Nanobody mutations against a streptococcal bacteriocin immunity protein

A surface that mixes oily side chains with charges and amides poses a double problem: a binder has to cover the nonpolar patches without stranding polar groups away from both water and a partner. Here that surface is a mostly helical face of a bacteriocin immunity protein from Streptococcus, and the binder is a nanobody. All structures and outcomes below are computed predictions, untested by experiment.

Target sequence: MMRNEFRERVEQLLQQKEINENSELSHLFRLAIQNLDRNEKYQTVMANLSQGLSLYLMTHHYQAPKSVIDFGLWIAKAPSQERGRLAFLQMLAQTLQGFR

Starting nanobody: QVQLVESGGGLVQPGGSLRLSCAASRSLFDVVSVGWYRQAPGKERESVASHLLDLLALYADSVKGRFTISRDNAKNTVYLQMNSLKPEDTAVYYCTTIRSDDYRRSWGQGTQVTVSS

In silico complex, binder last:
Amino acid sequence: MMRNEFRERVEQLLQQKEINENSELSHLFRLAIQNLDRNEKYQTVMANLSQGLSLYLMTHHYQAPKSVIDFGLWIAKAPSQERGRLAFLQMLAQTLQGFR
Amino acid sequence: QVQLVESGGGLVQPGGSLRLSCAASRSLFDVVSVGWYRQAPGKERESVASHLLDLLALYADSVKGRFTISRDNAKNTVYLQMNSLKPEDTAVYYCTTIRSDDYRRSWGQGTQVTVSS
Repeated sequence: MMRNEFRERVEQLLQQKEINENSELSHLFRLAIQNLDRNEKYQTVMANLSQGLSLYLMTHHYQAPKSVIDFGLWIAKAPSQERGRLAFLQMLAQTLQGFR
Repeated sequence: QVQLVESGGGLVQPGGSLRLSCAASRSLFDVVSVGWYRQAPGKERESVASHLLDLLALYADSVKGRFTISRDNAKNTVYLQMNSLKPEDTAVYYCTTIRSDDYRRSWGQGTQVTVSS
């Protein structure tokens, strides 16, 4: 599931209109790709991306495009000990409370 | 469609405890969230507790430290342990799930909890 699948999923997100038309989200995902291209550790890239998504949720009333929520749940299912994981899971759980 | 059936409600004195159960008709592996909401007469339905996958529980501030959500995946059952009950906890309690494939919410029929001297 590791580095290659993460990259593929981020690249697929960047092709979607709801991401491309959102400068904050597209910036976060493009930065993740740039850091992978610079050979940063996968765990560090994922942790930084999760931190950015957490801030996005906090500053956008715990609302995000469905594709971002799908991606966040995919990350949550991966075994992980990255810094900020608990905070990110809390943001996702808060976001799901708003679904009708 | 997930069918949800709550049980375990009743009348209890302040300071007492109850355990609510919620039987689900489908595997709890098909949902991203399970939870409990409540609705007092004349008030809006409000979230009490939720559980993201098998990873994390969230609670309303008013019940933190008193209520515990849990799940038994083998029995497809969600629980709410309610301790140190107060009159303001009086409400109909609803079990709820959010499906993983479309994020649609399902609700149970509700079970009455009454906390009164």

Residues are numbered sequentially along each chain, not by an antibody scheme, and mutations are always in the binder. At the start, binder V32 in CDR1 lies against target L73 and L96, while the CDR2 leucines cover target A76, K77, L89, Q90 and A93. CDR3 reaches target K66, I69, D70 and L73, along with the stretch from L96 to R100. Each mutant is made from, and compared with, the working design, which is the best so far.

Mutant 1. L53P/L56R/Y103F is strongly disfavored by the calculation, and no reliable pose emerges. In CDR2, L53 rests on target K77 and L56 on target L89 and Q90; proline restricts the backbone, and arginine brings charge to a partly oily patch. In CDR3, phenylalanine keeps the ring of Y103 but lacks a hydroxyl to hydrogen bond with target D70. Any of the three could be responsible.

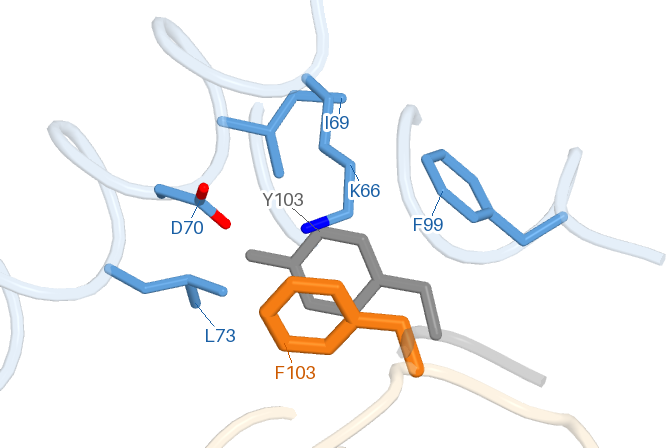
Y103F laid onto the earlier pose beside target K66, I69, D70, L73 and F99, with the old side chain gray, the new one orange and target residues blue. The close-ups each come from a single predicted structure, whose polar contacts are dashed; the text goes by what most predictions agree on, which may be fewer bonds.

Mutant 2. L58N/R99D/R105N is inferior by the score. In CDR3, R105 hydrogen bonds to the backbone of target L96, Q97 and F99 and lies against target R100, which the shorter asparagine only grazes. N58 in CDR2 nearly loses target A93, and binder position 99 has no lasting contact either way. The lost backbone bonds are a plausible cost, despite a new one between binder S100 and target K66.

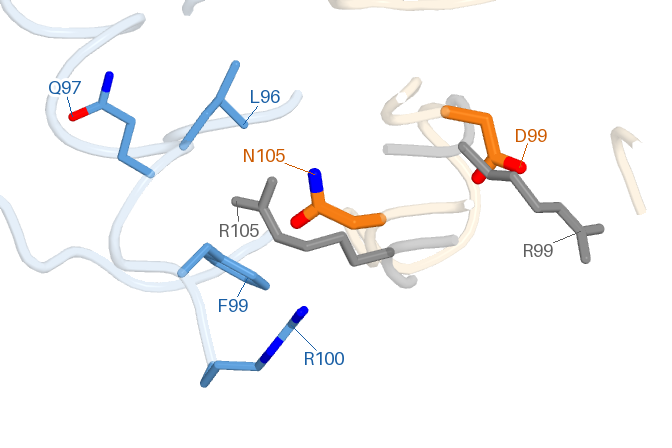
R105N and R99D, with target L96, Q97, F99 and R100.

Mutant 3. S50A/L52I/R104K is predicted to impair binding severely, and the complex cannot be placed with confidence. Alanine removes the CDR2 hydroxyl that bonds to target Q97, and isoleucine shifts the branch point of a side chain seated on target L89 and A93. R104 in CDR3 only brushes target R100. The changes look conservative, and their effects cannot be separated.

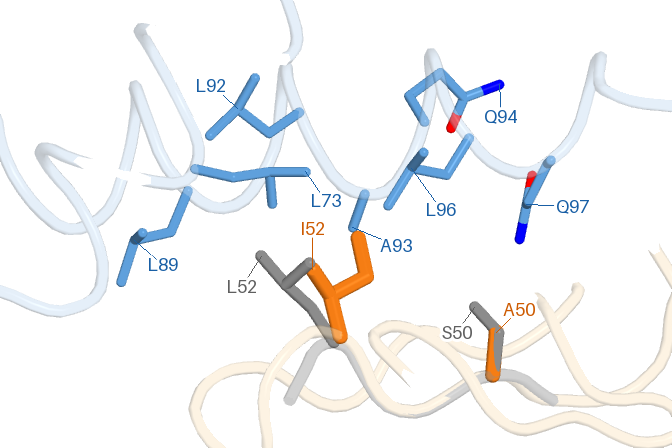
L52I and S50A laid onto the earlier pose, with target L89, L92, A93, L96 and Q97 among the residues drawn.

Mutant 4. S33L is favored by the calculation. The CDR1 serine hardly reaches target L96, whereas leucine packs against both L96 and Q97. Covering this nonpolar surface appears to outweigh what is lost at target L96, namely the packing of binder I98 and a backbone bond from binder R105. This mutant becomes the working design.

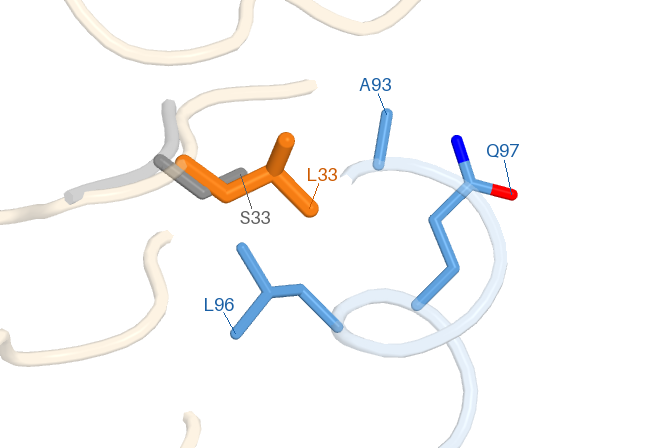
S33L, with target A93, L96 and Q97.

Mutant 5. S50H/L53F/Y103V is far inferior by the score. Histidine keeps the bond to target Q97, and F53 spreads from target K77 onto L73 and A76. But Y103 contacts target K66, I69, L73, L96 and F99 and hydrogen bonds to D70, and valine retains only F99. That vacancy is the likeliest cause, although binder V32 and L55 also lose packing.

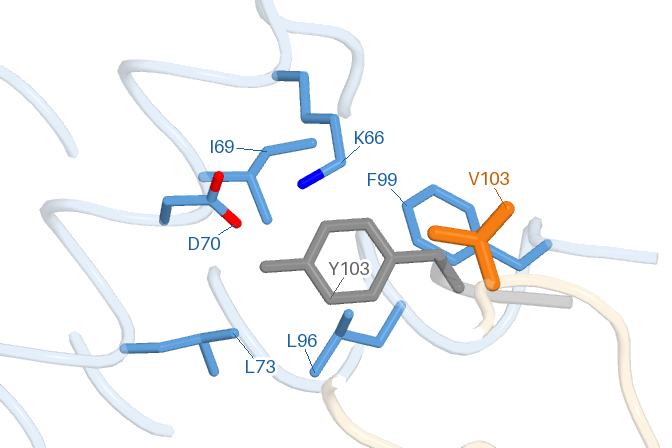
Y103V, with target K66, I69, D70, L73, L96 and F99.

Mutant 6. With L52Y/Y103I/R105D, predicted binding is greatly impaired and no dependable pose is found. Tyrosine adds bulk where L52 meets target L89 and A93, and isoleucine lacks the reach and hydroxyl of Y103. Aspartate cannot donate the side-chain hydrogen bonds that R105 can offer the target backbone. All three are reasonable suspects.

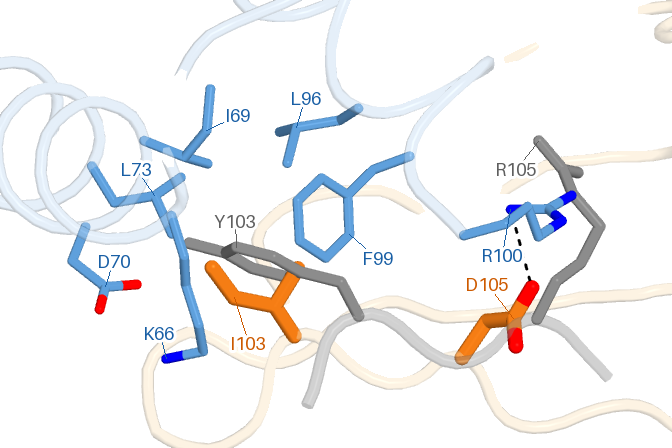
Y103I and R105D, with target K66, I69, D70, L73, L96, F99 and R100.

Mutant 7. Y103D is disfavored by the calculation. Aspartate touches only target F99, giving up the rest of the tyrosine's packing and its bonds to target D70, and it brings a like charge toward that residue. New contacts from binder Y37, L53 and I98 do not compensate. As a lone mutation, it shows that the tyrosine matters, probably through both ring and hydroxyl.

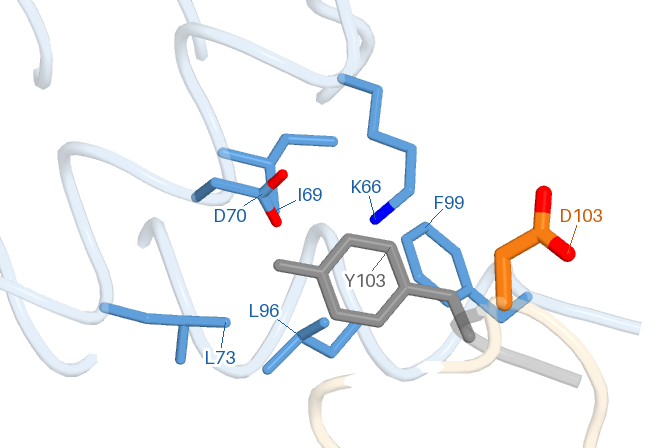
Y103D, with target K66, I69, D70, L73, L96 and F99.

Mutant 8. L58N leaves the score essentially unchanged. Packing on target A93 gives way to a hydrogen bond with target Q90. Binder Y37 and R105 gain bonds to target Q97, and binder I98 replaces L33 on target L96. The leucine seems dispensable, which points toward the other mutations in mutant 2, though the background differs. The working design stays as it is.

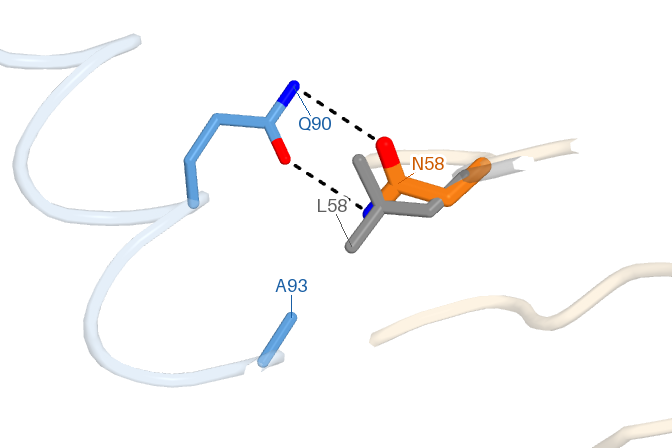
L58N, with target Q90 and A93.

Mutant 9. V34S/A57P/R105N is predicted to impair binding. Positions 34 in CDR1 and 57 in CDR2 make no steady contact before or after. N105 again loses the bonds to the target backbone at Q97 and F99 and scarcely meets target R100. This repeat suggests that asparagine is too short, but the other mutations could alter loop shape, and binder L55 and Y103 each lose a contact too.

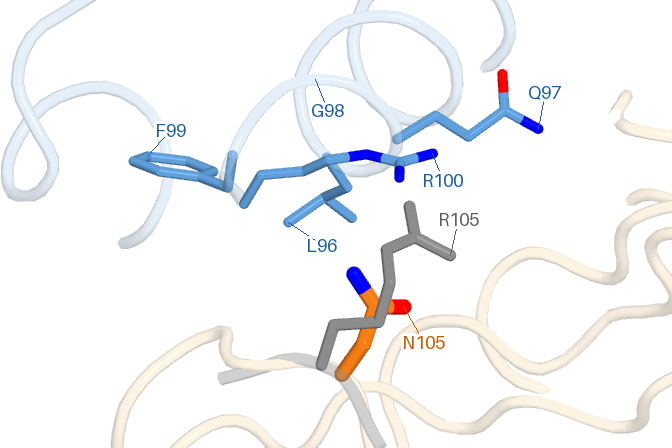
R105N, with target L96 through R100.

Mutant 10. The calculation has no clear preference for L33M. Methionine keeps target L96 and Q97 and adds A93, while binder I98 returns to target L96. Either flexible nonpolar side chain apparently serves, and the extra contacts bring no evident gain. Leucine is retained.

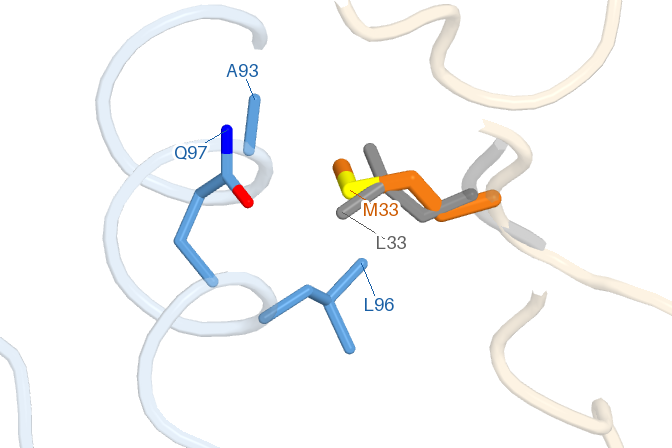
L33M, with target A93, L96 and Q97.

Mutant 11. F29S/L58S/S100Q is superior by the score. In CDR3, glutamine hydrogen bonds to target K77, where serine had no steady partner. S58 gives up target A93, and position 29 in CDR1 stays out of contact. Binder Y37 and R105 also gain bonds to target Q97. The longer polar reach of Q100 may help, but no mutation is isolated, and all three enter the working design.

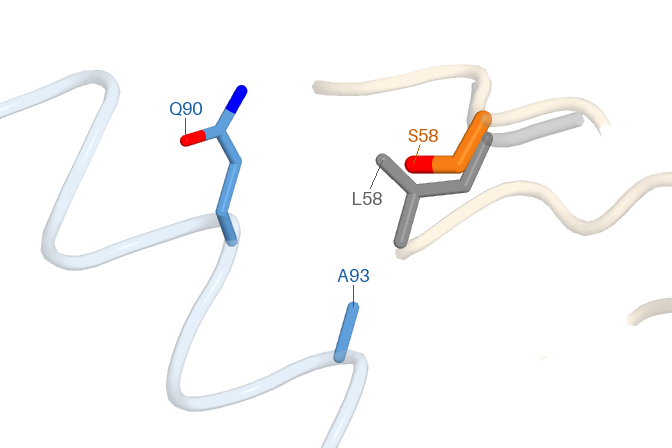
L58S, with target Q90 and A93.

Mutant 12. The calculation strongly disfavors L55W/D102I/Y103N. In CDR2, tryptophan keeps target A76 and L89, adds R83 and L86, and bonds to the A76 backbone. In CDR3, however, I102 loses a faint contact with target K66, and N103 holds none of the tyrosine's partners. The wider CDR2 footprint apparently cannot make up for this, and binder V32, Y37 and L52 lose contacts as well.

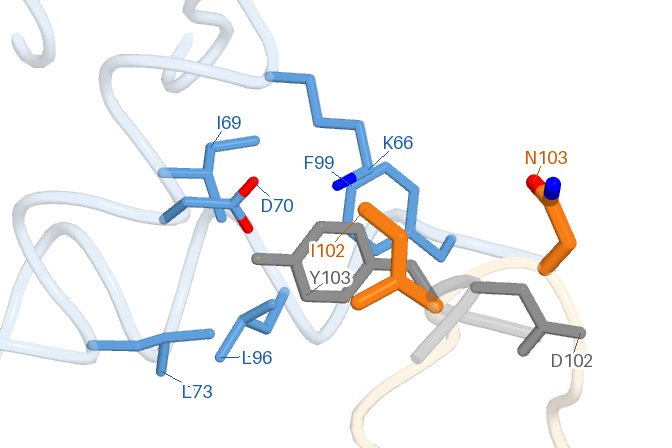
Y103N and D102I, with target K66, I69, D70, L73, L96 and F99.

Mutant 13. L53E makes no appreciable difference to predicted binding. Glutamate forms a salt bridge with target K77 where leucine simply packed, and neighboring contacts shuffle, with binder L52 replacing V32 on target L73. An exposed ion pair may only repay the cost of taking its charges partly out of water. The mutation is not carried forward.

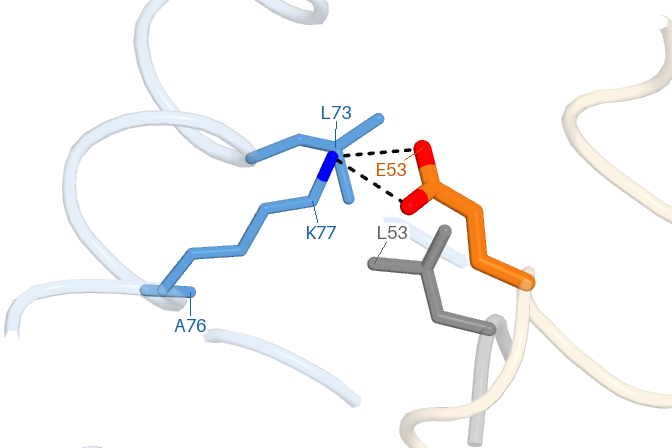
L53E, with target L73, A76 and K77.

Mutant 14. V34A/D101S/R105K is predicted to improve binding. Lysine keeps the bond to the backbone of target Q97 and the packing on target R100. It drops the bonds to target F99 and the Q97 side chain, but its main chain now pairs with that of target R100. A34 and S101 have no steady contacts. Elsewhere, binder Q100 bonds to target D70, binder L33 reaches target A93, and binder L56 reaches target L86. The gain may come from this overall reseating, and the three mutations join the working design together.

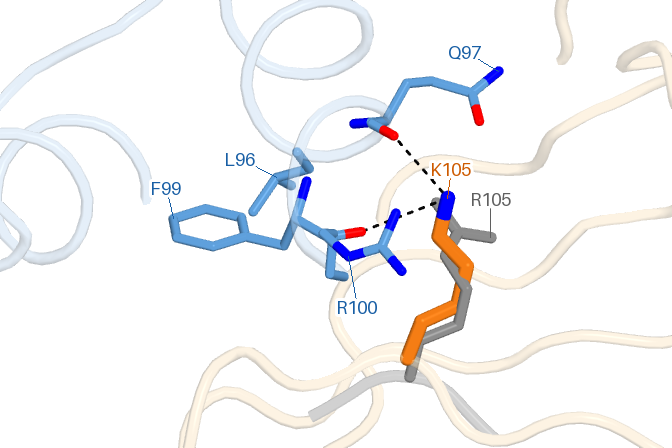
R105K, with target L96, Q97, F99 and R100.

Mutant 15. I98S/Y103D/R104E is much inferior by the score. Serine removes CDR3 packing on target L96, D103 merely skims target K66 and F99, and position 104 remains marginal at target R100. The bonds to target Q97 also rearrange. The drop exceeds that for Y103D alone in an earlier background, so uncovering L96 or adding more negative charge may compound the damage.

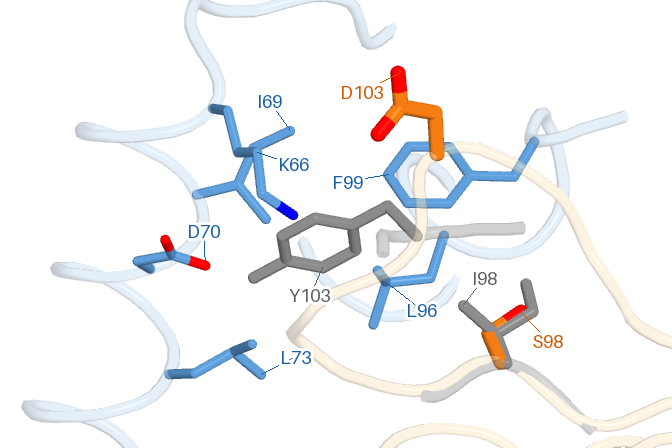
Y103D and I98S, with target K66, I69, D70, L73, L96 and F99.

Mutant 16. L33Y/L53N/Y103R is heavily disfavored, and the calculation settles on no trustworthy pose. Tyrosine is bulkier than the leucine on target A93, L96 and Q97, and asparagine puts an amide where L53 now covers target L73 and K77. Arginine could in principle pair with target D70, but is a poor match for the nonpolar surface under Y103. These explanations remain conjecture.

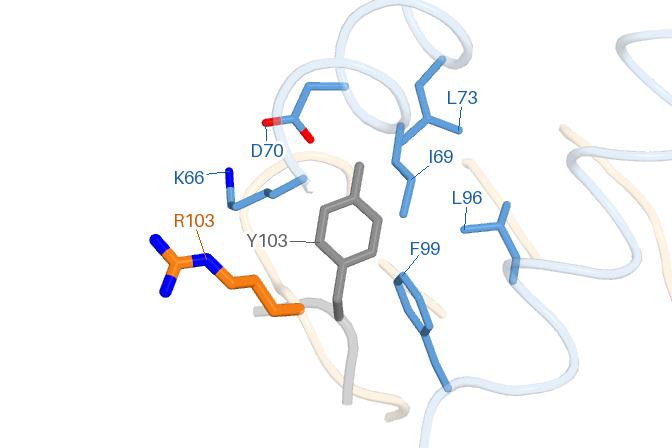
Y103R, with target K66, I69, D70, L73, L96 and F99.

Mutant 17. A large loss of binding is predicted for V32I/L33Y/L55F. I32 keeps target L73 and L96, but Y33 loses target A93 and F55 loses target A76. Framework Y37 shifts its bond to the backbone of target Q97. Three larger side chains may crowd a close fit, though these modest contact changes do not fully explain so large a drop.

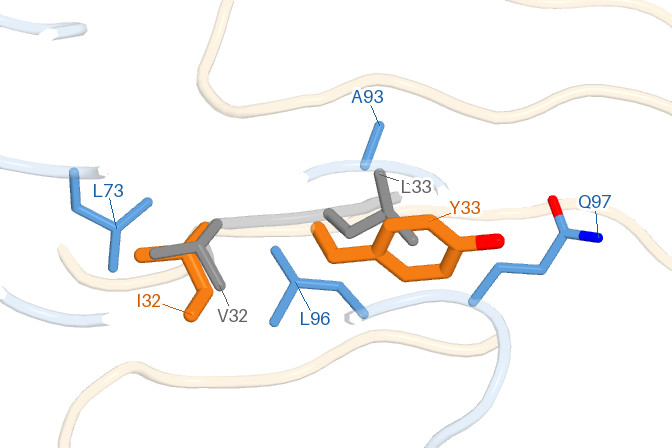
L33Y and V32I, with target L73, A93, L96 and Q97.

Mutant 18. L53E, made in the current working design, is inferior by the score. The salt bridge to target K77 forms as in mutant 13, but this time the leucine being replaced also covers target L73. Binder Q100 loses L73 too, and binder L56 leaves target L86. The same exchange probably costs more when there is more nonpolar packing to give up.

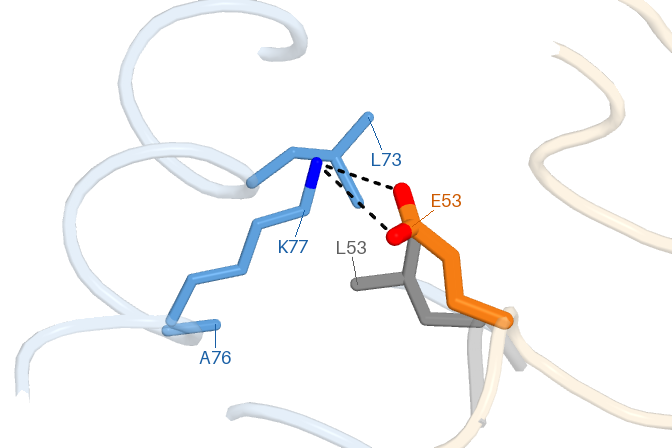
L53E, with target L73, A76 and K77.

Mutant 19. The calculation disfavors L52I/Y103V/R104T. Isoleucine keeps target L89 and A93 and adds L92, and T104 only brushes target F99 and R100. Valine retains just a trace of the tyrosine's contacts, at target K66 and F99, while framework Y37 and S47 lose their bonds to target Q97. Removing the tyrosine is again the most likely cause.

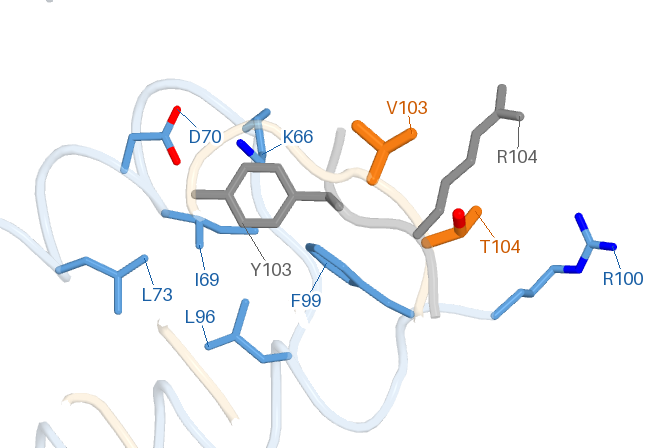
Y103V and R104T, with target K66, I69, D70, L73, L96, F99 and R100.

The best design overall is mutant 14, which carries F29S/S33L/V34A/L58S/S100Q/D101S/R105K. It is far superior to the start by the score, and its interface is predicted with confidence.

Final nanobody: QVQLVESGGGLVQPGGSLRLSCAASRSLSDVVLAGWYRQAPGKERESVASHLLDLLASYADSVKGRFTISRDNAKNTVYLQMNSLKPEDTAVYYCTTIRQSDYRKSWGQGTQVTVSS

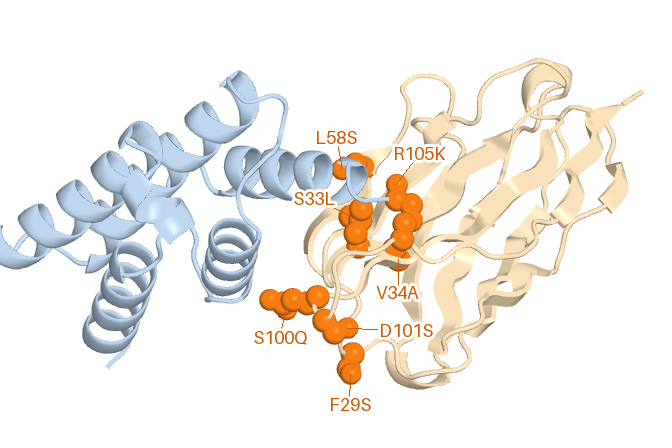
The final complex, with the target pale blue, the binder pale orange and side chains that differ from the start as orange spheres.

For this target, the predictions favor tyrosine at binder position 103, lying across target K66, I69, L73, L96 and F99 and hydrogen bonding to D70. Every mutant lacking it is disfavored, although only aspartate is tested alone. They also favor leucine or methionine at binder position 33, over target A93, L96 and Q97. Binder V32 and I98 add nonpolar cover at target L96, and the CDR2 leucines at 52, 53, 55 and 56 span the target from L73 to A93.

Around this core, the favored designs use polar groups with enough reach. Lysine or arginine at binder position 105 meets the target's C-terminal backbone, binder Q100 bonds to target D70 or K77, and framework Y37 and S47 bond to target Q97. Binder position 58 tolerates a small polar residue.

The predictions argue against replacing binder Y103 or trading the packing of binder L53 for a salt bridge. Less firmly, since these changes occur only in combinations, they argue against short or acidic side chains at binder position 105 and aromatic bulk at 33, 52 or 55.